# Antibody recognition of a Streptomyces DUF4279 domain-containing protein

The target was a DUF4279 domain-containing protein from Streptomyces: MIEIAQITSLLGIDPDRTVAVGQVPSGSVLRKPASRNTWQIIESGDDSADVDEMLRRICGRLGPVREEIRSLRNAGCEVMVSVIQYLAAADRTGPGFSMDSATLEFISFVGAELDVDQYVIE

The starting antibody Fv, numbered sequentially along each chain, was: VH: EVQLQESGPGLVKPSETLSLTCTVSGFKVKFRTLSWVRQPPGKGLEWLGVMDYDDDTAYNSVFKSRLTISKDNSKNQVSLKLSSVTAADTAVYYCARLAEGLNFFAYWGQGTLVTVSS VL: DIVLTQSPDSLAVSLGERATINCRASESLELDDIILLHWFQQKPGQPPKLLIYRGSKRASGIPDRFSGSGSRTDFTLTISSLQAEDVAVYYCHQLYSGPQTFGGGTKVEIK

This is the structural model for those sequences.
Amino acid sequence: MIEIAQITSLLGIDPDRTVAVGQVPSGSVLRKPASRNTWQIIESGDDSADVDEMLRRICGRLGPVREEIRSLRNAGCEVMVSVIQYLAAADRTGPGFSMDSATLEFISFVGAELDVDQYVIE
Amino acid sequence: EVQLQESGPGLVKPSETLSLTCTVSGFKVKFRTLSWVRQPPGKGLEWLGVMDYDDDTAYNSVFKSRLTISKDNSKNQVSLKLSSVTAADTAVYYCARLAEGLNFFAYWGQGTLVTVSS
Amino acid sequence: DIVLTQSPDSLAVSLGERATINCRASESLELDDIILLHWFQQKPGQPPKLLIYRGSKRASGIPDRFSGSGSRTDFTLTISSLQAEDVAVYYCHQLYSGPQTFGGGTKVEIK
């Protein structure tokens, strides 16, 4: 098992959030001890935030260490990009989002899975 | 479109094991938290247990000794096994998915009735 | 485990009048100013349907006659003008602790 401190040391980047094995993740609905180490970089925005801009920010932060991330992937870490959107009910046309070629190239290079989760709210 | 569908035998004999499968589409179970909830006829909702994205489980203490929840990421399924059933286990069984960003179970299957009878 | 106590067990209300349902939790359901108490409606033969999440927010497509209020341990679901389609059983549900629990339900009928 790769330790959180080893990830931080390898990447030279402080994570925005970590969860160590045995910890109960902050904000977790289930409030149970984690069985895996988690190391995260997070970009977030308000109702007007552009998803592709946030993806570009993540790529800007992590792009210089893409080789190191790929080596973690090859060593057995799971790499994932998660997009979470809260969509207004009045906005039923589906605003969508886009990703530029640099973002797609980064995701592919590090072997990441992309997961998109959208919620329609009032 | 997010969909959940429970399936399994409608009739189970006392003392045997009830086995149900929740097959989902529109999301991957690998990334999500799913619960099993049941409702005996004419009664309220009973939470049975949960399988989270880390493959960790938590069970209702009443059922913990008889209950196993498992998942199969390749088939996009979460399964329930309840051993040593009695007539008290007759219920509609639901699977439900957590809306992770909103902290509620927004997506439910239609439910499947399991009757425990000789 | 957190116990949710709903009252009343059943309620008969005339069309167009207010229905009020209470849920009391054995522990506070607030986490960092987020209320982890939700309300579901269930009609016969159907799965539960989310009405109100996080104490007071209406789910998508829910009419504004449904409202939720309360904090910490005491929560209320209000139907301001009961319609015939609102005949159902209503459940509160908590996600604050790992063993999730439901209230016992409140059956709402037309008087």
């Amino acid at each position: 098992m790769i330790e959180i401190a080893q990830i931080t040391s390898l990447l030279g980047i402080d994570p925005d959030r970590t969860v160590a094995v045995g910890q109960v993740p902050s904000g977790s609905v289930l409030r149970k001890p984690a069985s895996r180490n988690t190391w995260q970089i997070i970009e977030s925005g308000d109702d007007s935030a552009d998803v592709d801009e946030m993806l570009r920010r993540i790529c800007g932060r992590l792009g210089p260490v893409r080789e190191e991330i790929r080596s973690l992937r090859n060593a057995g870490c799971e790499v994932m990009v998660s997009v979470i959107q809260y969509l207004a009910a009045a906005d039923r046309t589906g605003p969508g989002f886009s990703m530029d070629s640099a973002t797609l190239e980064f995701i592919s290079f590090v072997g990441a899975e992309l997961d998109v989760d959208q919620y329609v709210i009032e | 479109e997010v969909q959940l569908q429970e399936s399994g035998p409608g009739l189970v004999k006392p003392s045997e094991t009830l086995s149900l499968t929740c097959t989902v589409s529109g999301f991957k179970v690998k990334f999500r938290t799913l619960s099993w909830v049941r409702q005996p006829p004419g009664k309220g909702l009973e939470w049975l247990g949960v399988m989270d994205y880390d493959d960790d489980t938590a069970y209702n203490s009443v059922f913990k000794s008889r209950l196993t929840i498992s998942k199969d990421n390749s088939k996009n399924q979460v399964s329930l096994k309840l051993s040593s059933v009695t007539a008290a286990d007759t219920a509609v069984y639901y699977c439900a998915r957590l809306a992770e960003g909103l902290n509620f179970f927004a997506y439910w299957g239609q439910g499947t009735l399991v009757t425990v009878s000789s | 485990d957190i116990v949710l106590t709903q009252s009343p067990d059943s309620l008969a209300v005339s069309l167009g009048e207010r229905a009020t349902i209470n849920c009391r939790a054995s522990e506070s359901l607030e986490l960092d100013d987020i209320i982890l108490l939700h309300w579901f409606q269930q009609k016969p033969g159907q799965p539960p349907k989310l009405l109100i999440y996080r104490g007071s927010k209406r789910a998508s497509g829910i009419p504004d006659r449904f409202s939720g209020s309360g904090s910490r341990t005491d929560f209320t679901l209000t139907i301001s003008s009961l319609q015939a389609e609102d005949v159902a059983v209503y459940y509160c549900h908590q996600l604050y602790s790992g063993p999730q629990t439901f209230g016992g339900g409140t059956k709402v009928e037309i008087k």

All structures and binding outcomes described here were computed, not measured.

## Heavy-chain D56Y and A58P; light-chain L95W and Y96I

The predicted verdict on this mutant was an impaired binder. Heavy-chain D56 had hydrogen-bonded to the side chain and backbone of target S35, whereas tyrosine only packed against target L30 and K32. Light-chain W95 extended its packing to target L30, but light-chain I96 lost the backbone hydrogen bond to target R31. New contacts, including a hydrogen bond from heavy-chain D54 to target S35, apparently failed to compensate. The starting Fv remained the parent sequence.

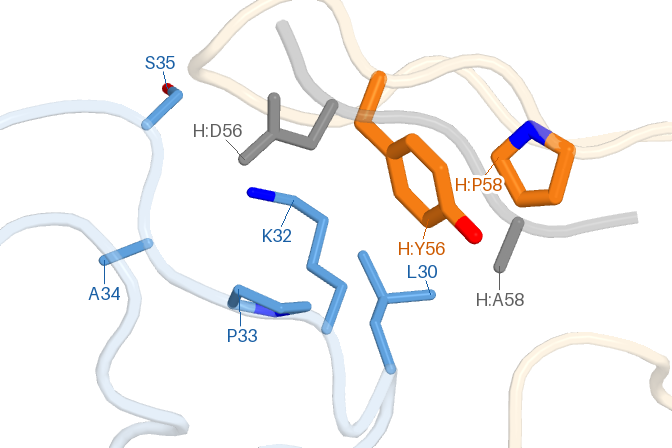
Heavy-chain D56Y and A58P near target L30, K32 and S35, with old side chains gray, new ones orange and target residues blue. The close-ups each come from a single predicted structure, whose polar contacts are dashed; the text follows the consensus of the predictions, so the two can differ.

## Heavy-chain Y53S, D54N and A58V; light-chain K57R

If tested, this mutant was expected to come out ahead of the parent sequence. Heavy-chain A58 had only grazed target K32, but valine packed against target L30, pairing aliphatic side chains. Heavy-chain N54 still lay against target R36, without the former salt bridge, and light-chain L95 gained a backbone hydrogen bond to target R31. Neither heavy-chain S53 nor light-chain R57 made a lasting contact. The valine packing was a plausible, though not isolated, source of the gain. All four mutations were carried forward.

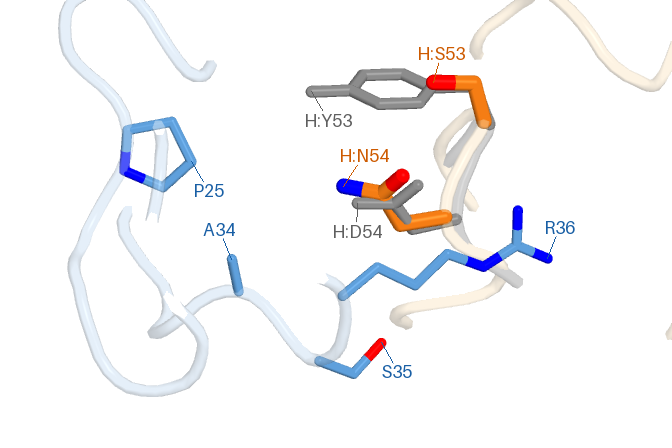
Heavy-chain D54N and Y53S beside target P25, A34, S35 and R36.

## Heavy-chain T33F, D56P and L98Y; light-chain S60Q

Put simply, these mutations were predicted to make the antibody stick far less tightly. The mutant could not be placed reliably, so only the old contacts offered clues. Heavy-chain T33 and L98 had lain by target V29, where aromatic rings may have been too bulky, and proline lacked the carboxylate that heavy-chain D56 had offered target S35. The parent sequence was kept.

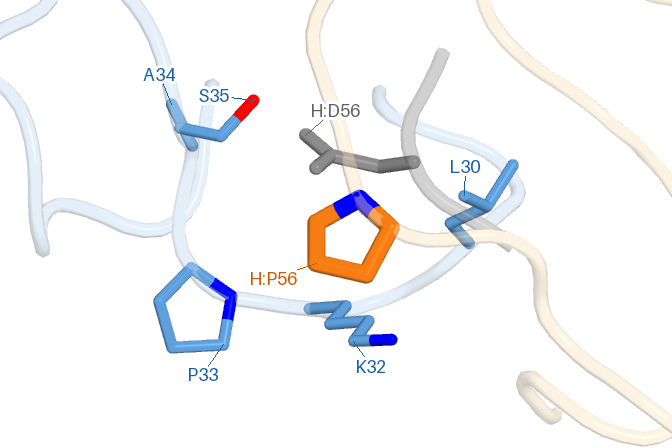
Heavy-chain D56P laid onto the parent's pose, near target L30, K32, P33 and S35.

## Heavy-chain F31L, S53D and V58I; light-chain Y53F

Were the antibody to take on these mutations, the predicted result would be a loss of binding. In CDR-H1, heavy-chain F31 had spread its ring across target strand residues M80, E113 and D115, and the smaller leucine no longer reached E113. Heavy-chain I58 packed against target K32 instead of L30, while light-chain L95 lost its backbone bond to target R31. Poorer nonpolar coverage may have contributed, and the mutant was dropped.

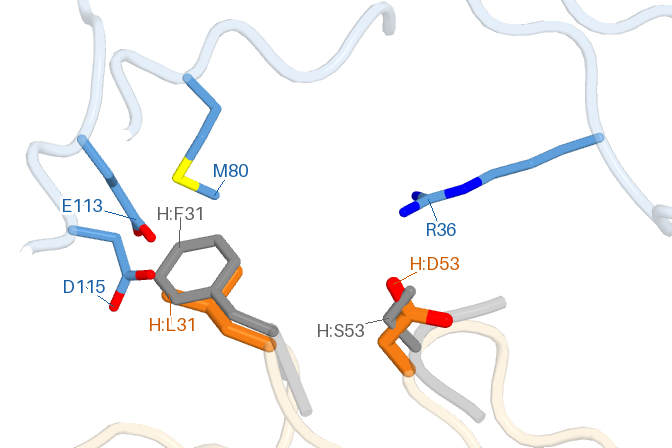
Heavy-chain F31L and S53D with target R36, M80, E113 and D115.

## Heavy-chain V58F, L98Y and L102I; light-chain L31Y

For this mutant, the computed verdict was impaired binding. Heavy-chain F58 lost contact with target L30. In CDR-H3, heavy-chain Y98 merely brushed target V29, and heavy-chain I102 only skimmed target Y86, where leucine had packed against Y86 and Y119. Light-chain Y31 gained packing against target R31, but the heavy-chain losses suggested that shape mattered as well as hydrophobicity. The parent sequence stood.

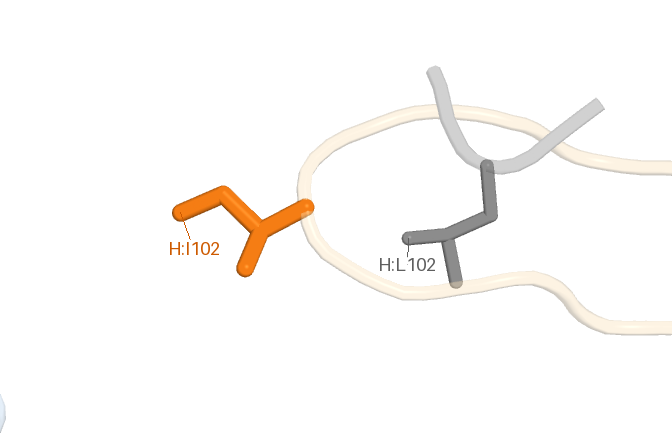
Heavy-chain L102I, with the parent laid onto the mutant's pose and no target residue near enough to draw.

## Heavy-chain R32Y and D55G; light-chain Y96K

In a test, this mutant would be expected to finish ahead of the parent sequence. Heavy-chain R32 had formed salt bridges with target D115 and D117, packing only against D117. Tyrosine hydrogen-bonded to and packed against both, so a ring bearing a hydroxyl may have fitted this acidic strand better than a flexible cation. Heavy-chain K28 also gained a salt bridge to target E113.

Heavy-chain G55 gave up a salt bridge to target R36, while light-chain K96 preserved the backbone bond to target R31. The three mutations, whose effects were not separated, entered the parent sequence together.

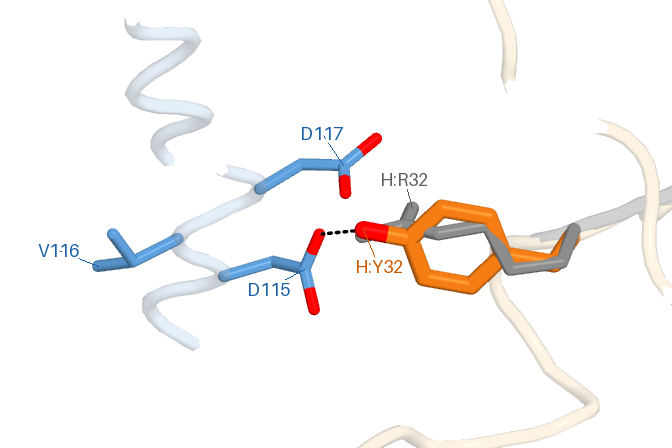
Heavy-chain R32Y against target D115, V116 and D117.

## Heavy-chain Y32R; light-chain L36Y, A59M and P99V

In short, this combination made the modelled antibody hold the target far less tightly. Heavy-chain R32 recovered its salt bridges to target D115 and D117 but lost tyrosine's packing against D115. The mutated light-chain positions made little or no contact before or after, although light-chain L95 lost its backbone bond to target R31. Indirect effects on loop shape could therefore have shared the blame. None of the mutations was retained.

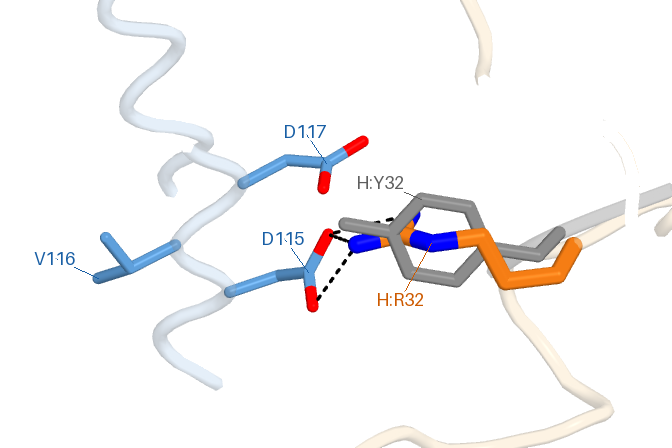
Heavy-chain Y32R beside target D115, V116 and D117.

## Heavy-chain V50G, R97W and L98R; light-chain S97D

Adopting these mutations was predicted to bring a large loss of binding, and no dependable complex emerged. In the parent, heavy-chain R97 had formed a salt bridge with target D117 and a hydrogen bond with Y119, while heavy-chain V50 and L98 covered target L30 and V29, respectively. Removing a paired charge and disrupting this nonpolar packing were both likely costs. The mutant was discarded.

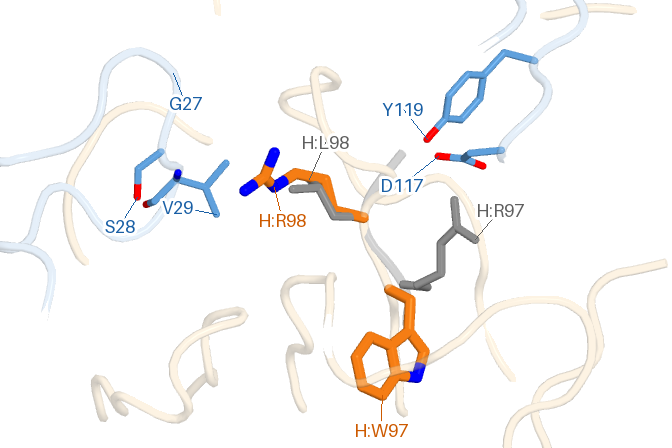
Heavy-chain L98R and R97W laid onto the parent's pose, near target V29, D117 and Y119.

## Heavy-chain K28Y, T33N and D56E; light-chain L36R

The predicted verdict here was a severely impaired binder, with no trustworthy bound structure. Tyrosine could not reproduce the salt bridge from heavy-chain K28 to target E113. Heavy-chain D56E preserved charge, but its extra methylene might have displaced the hydrogen bond to target S35. The other mutated positions had been at the fringe of contact. The parent sequence was unchanged.

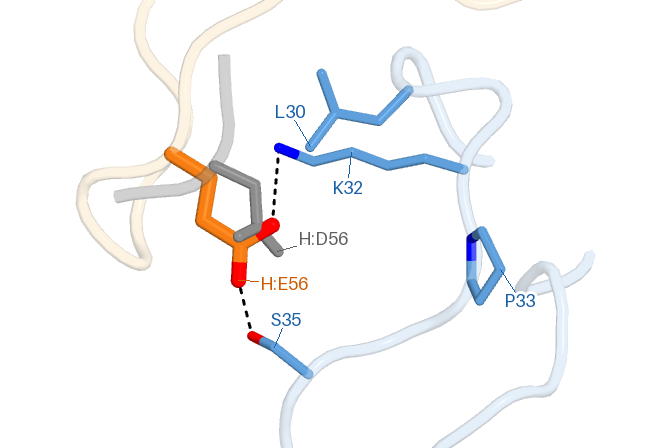
Heavy-chain D56E with target L30, K32, P33 and S35.

## Heavy-chain Y32R; light-chain L95T, S97G and G98D

If tested, this mutant was expected to fall far behind the parent sequence. Light-chain D98 gained packing against target L30 and R31 and a hydrogen bond to the latter's backbone. However, heavy-chain R32 lost packing against target D115, heavy-chain K28 lost its salt bridge to target E113, and heavy-chain E100 lay close to the like-charged target D117. Trouble along the acidic strand seemingly outweighed the loop contacts, and the mutant was set aside.

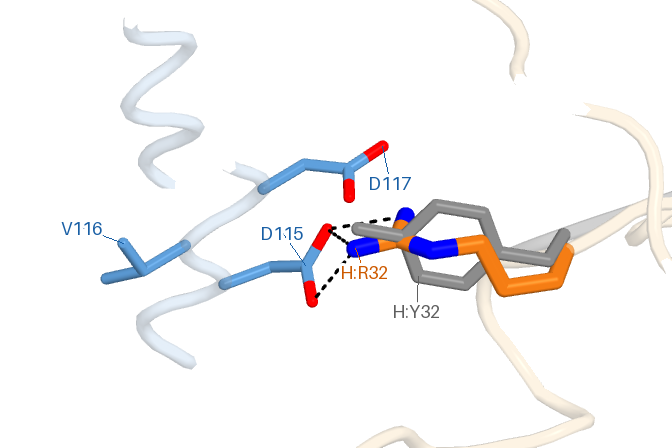
Heavy-chain Y32R facing target D115, V116 and D117.

## Heavy-chain Y32R and A106P; light-chain A59M and K96Y

Put simply, these mutations loosened the predicted grip on the target. Arginine again replaced the hydrogen bonds and broader packing of heavy-chain Y32 with salt bridges. Heavy-chain P106 stayed out of steady contact, light-chain M59 grazed target E122, and light-chain Y96 kept the backbone bond to target R31. Added packing, including heavy-chain N103 against target V29, may have softened the loss, but the parent sequence was retained.

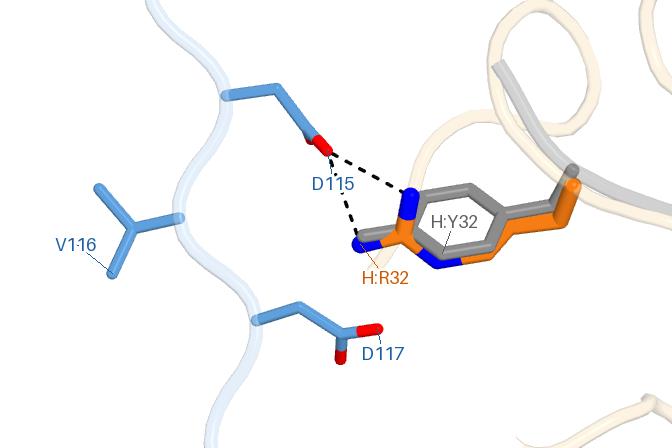
Heavy-chain Y32R alongside target residues D115 to D117.

## Heavy-chain F31M and Y32G; light-chain S60T

Were these mutations adopted, the expected result would be much weaker binding. Heavy-chain G32 had no side chain to offer target D115 and D117, and target E113 lost its packing with heavy-chain residue 31 and its salt bridge with heavy-chain K28. Light-chain T60 added a hydrogen bond to the backbone of target V120, probably too little to offset the stripped CDR-H1 surface. The mutant was not kept.

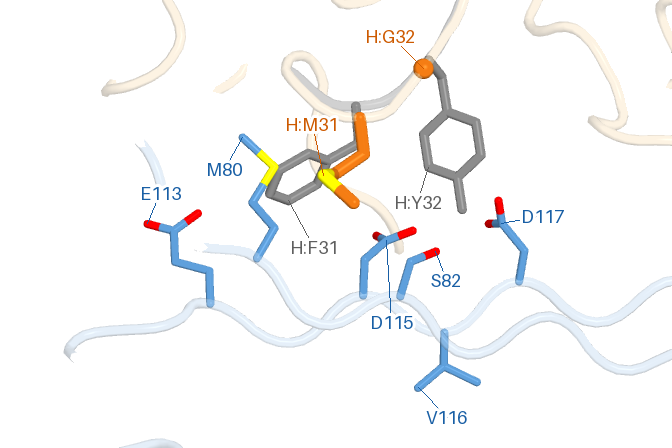
Heavy-chain F31M and Y32G near target M80, E113, D115 and D117.

## Heavy-chain D52S and T57V; light-chain S97N

This mutant's computed verdict was greatly impaired binding, and its placement was uncertain. Heavy-chain D52 had packed against target L30, and heavy-chain T57 had made a backbone hydrogen bond to target K32. Because valine could in principle preserve such a bond, the old contacts did not fully explain so large a loss. An altered CDR-H2 conformation was one possibility. The parent sequence stood.

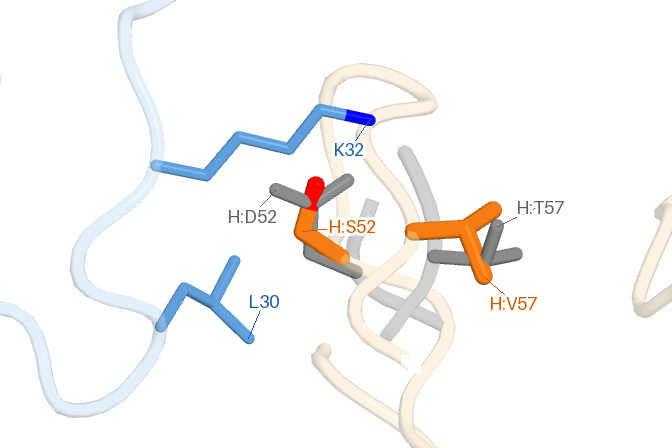
Heavy-chain T57V and D52S beside target L30 and K32.

## Heavy-chain N54E and R97H; light-chain L31Q

On testing, this mutant would be expected to trail the parent sequence by a wide margin. No reliable arrangement was found, leaving it unknown whether heavy-chain E54 could pair with target R36. Histidine, shorter than arginine and mostly neutral, was unlikely to maintain the salt bridge from heavy-chain R97 to target D117. The mutations were left behind.

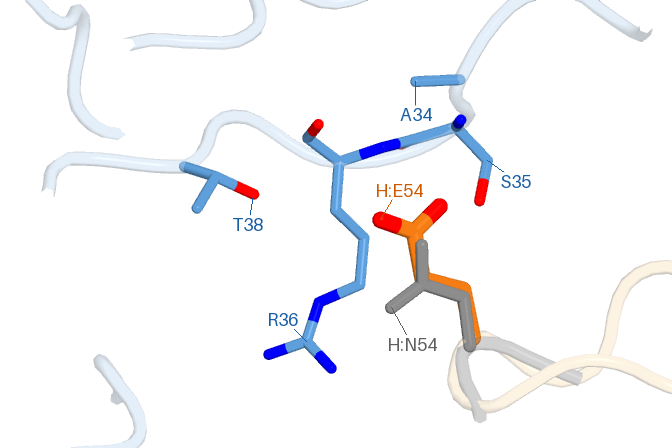
Heavy-chain N54E laid onto the parent's pose, near target A34, S35, R36 and T38.

## Heavy-chain K30Y and T57P; light-chain K96L and G98S

In plain terms, this mutant was predicted to stick much less tightly. Heavy-chain K30Y exchanged a salt bridge to target E113 for a hydrogen bond to E78 and packing against E78 and M80. Heavy-chain P57, with a constrained backbone and no amide hydrogen, lost the bond to target K32. Light-chain residues 95 and 96 also lost their backbone bonds to target R31. New salt bridges from heavy-chain D52 and D56 to target K32 apparently fell short of compensating, and the mutant was dropped.

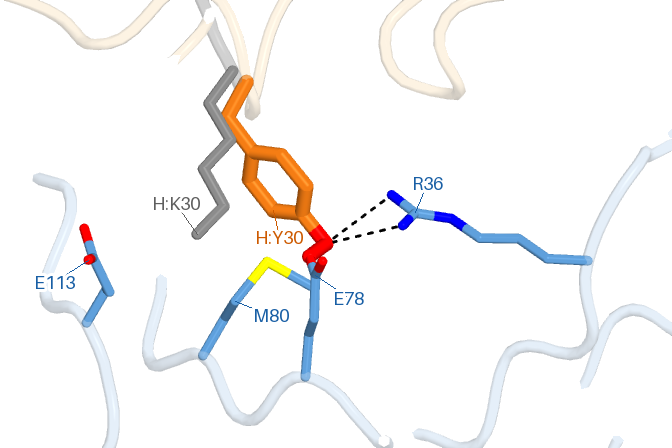
Heavy-chain K30Y among target R36, E78, M80 and E113.

## Heavy-chain Y32R and V58A; light-chain K96Y

Taking on these three reversions was predicted to cause a large loss of binding. Heavy-chain A58 still packed against target L30, and light-chain Y96 kept its backbone bond, although light-chain L95 lost its own to target R31. With heavy-chain R32 restored, packing against target D115 and the heavy-chain K28 salt bridge disappeared, and heavy-chain E100 approached target D117. Poorer complementarity along the strand was again a plausible cause. The parent sequence was kept.

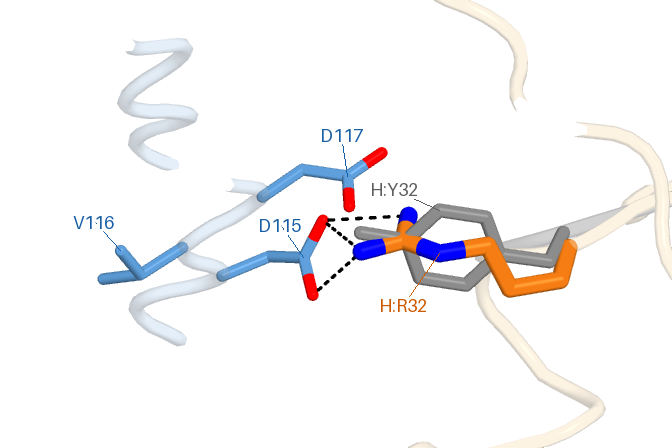
Heavy-chain Y32R next to target D115, V116 and D117.

## Heavy-chain D56T, L98Q and G101A; light-chain Y53F

The predicted verdict was a much poorer binder, for which no credible complex was obtained. Heavy-chain L98Q put a polar amide where leucine had met target V29, and heavy-chain D56T may have broken the hydrogen bond to target S35. Heavy-chain G101A could also have restricted CDR-H3 near target Y86. These mutations were not carried forward.

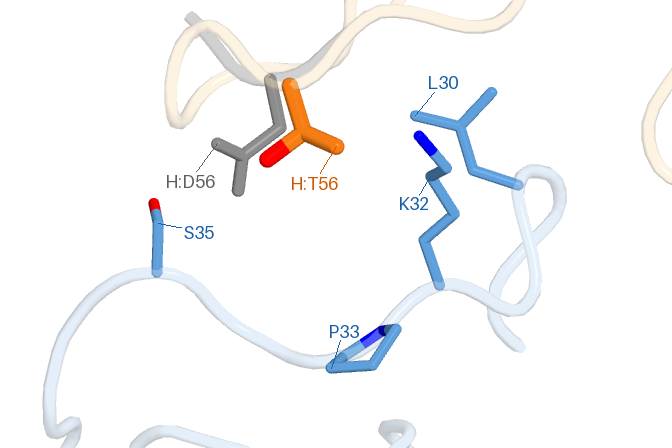
Heavy-chain D56T near target L30, K32, P33 and S35.

## What the target favored in a binder

The best design combined heavy-chain R32Y, Y53S, D54N, D55G and A58V with light-chain K57R and Y96K. It was predicted to bind far better than the starting Fv, through a confidently modelled interface.

Its sequence was: VH: EVQLQESGPGLVKPSETLSLTCTVSGFKVKFYTLSWVRQPPGKGLEWLGVMDSNGDTVYNSVFKSRLTISKDNSKNQVSLKLSSVTAADTAVYYCARLAEGLNFFAYWGQGTLVTVSS VL: DIVLTQSPDSLAVSLGERATINCRASESLELDDIILLHWFQQKPGQPPKLLIYRGSRRASGIPDRFSGSGSRTDFTLTISSLQAEDVAVYYCHQLKSGPQTFGGGTKVEIK

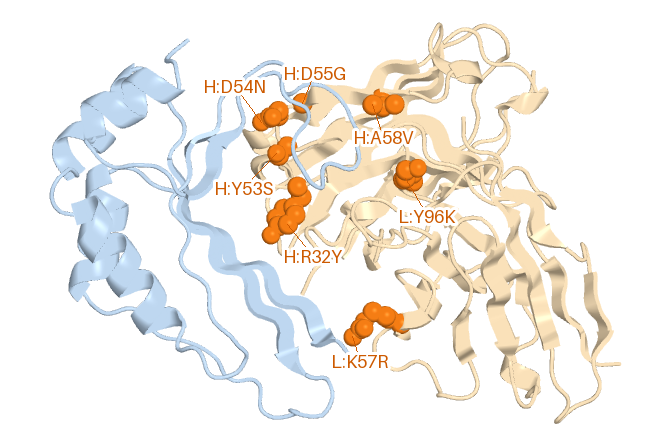
The final complex, with the target pale blue, the antibody pale orange and side chains differing from the start as orange spheres.

Along the target's acidic strand, the predictions favored a mixture of cations and aromatic rings. Heavy-chain K28 and K30 paired with target E113, and heavy-chain R97 with target D117. Heavy-chain F31 covered target M80, E113 and D115, while heavy-chain Y32 combined packing with hydrogen bonding at target D115 and D117. Every mutant restoring arginine there fared worse, although none did so in isolation.

The target's nonpolar patches favored modest aliphatic side chains: heavy-chain V50 and V58 at target L30, heavy-chain L98 at target V29, and heavy-chain L102 at target Y86 and Y119. The polar part of the target loop was held by the short carboxylate of heavy-chain D56 at S35, and by backbone bonds from heavy-chain T57 to K32 and from light-chain L95 and K96 to R31.

Because mutations came in groups, these preferences remained inferences. The predictions argued against bulky or polar replacements for the aliphatic contacts, proline at heavy-chain positions 56 to 58, removal of the paired cations, and trading a well-packed tyrosine for salt bridges merely because the target surface was acidic.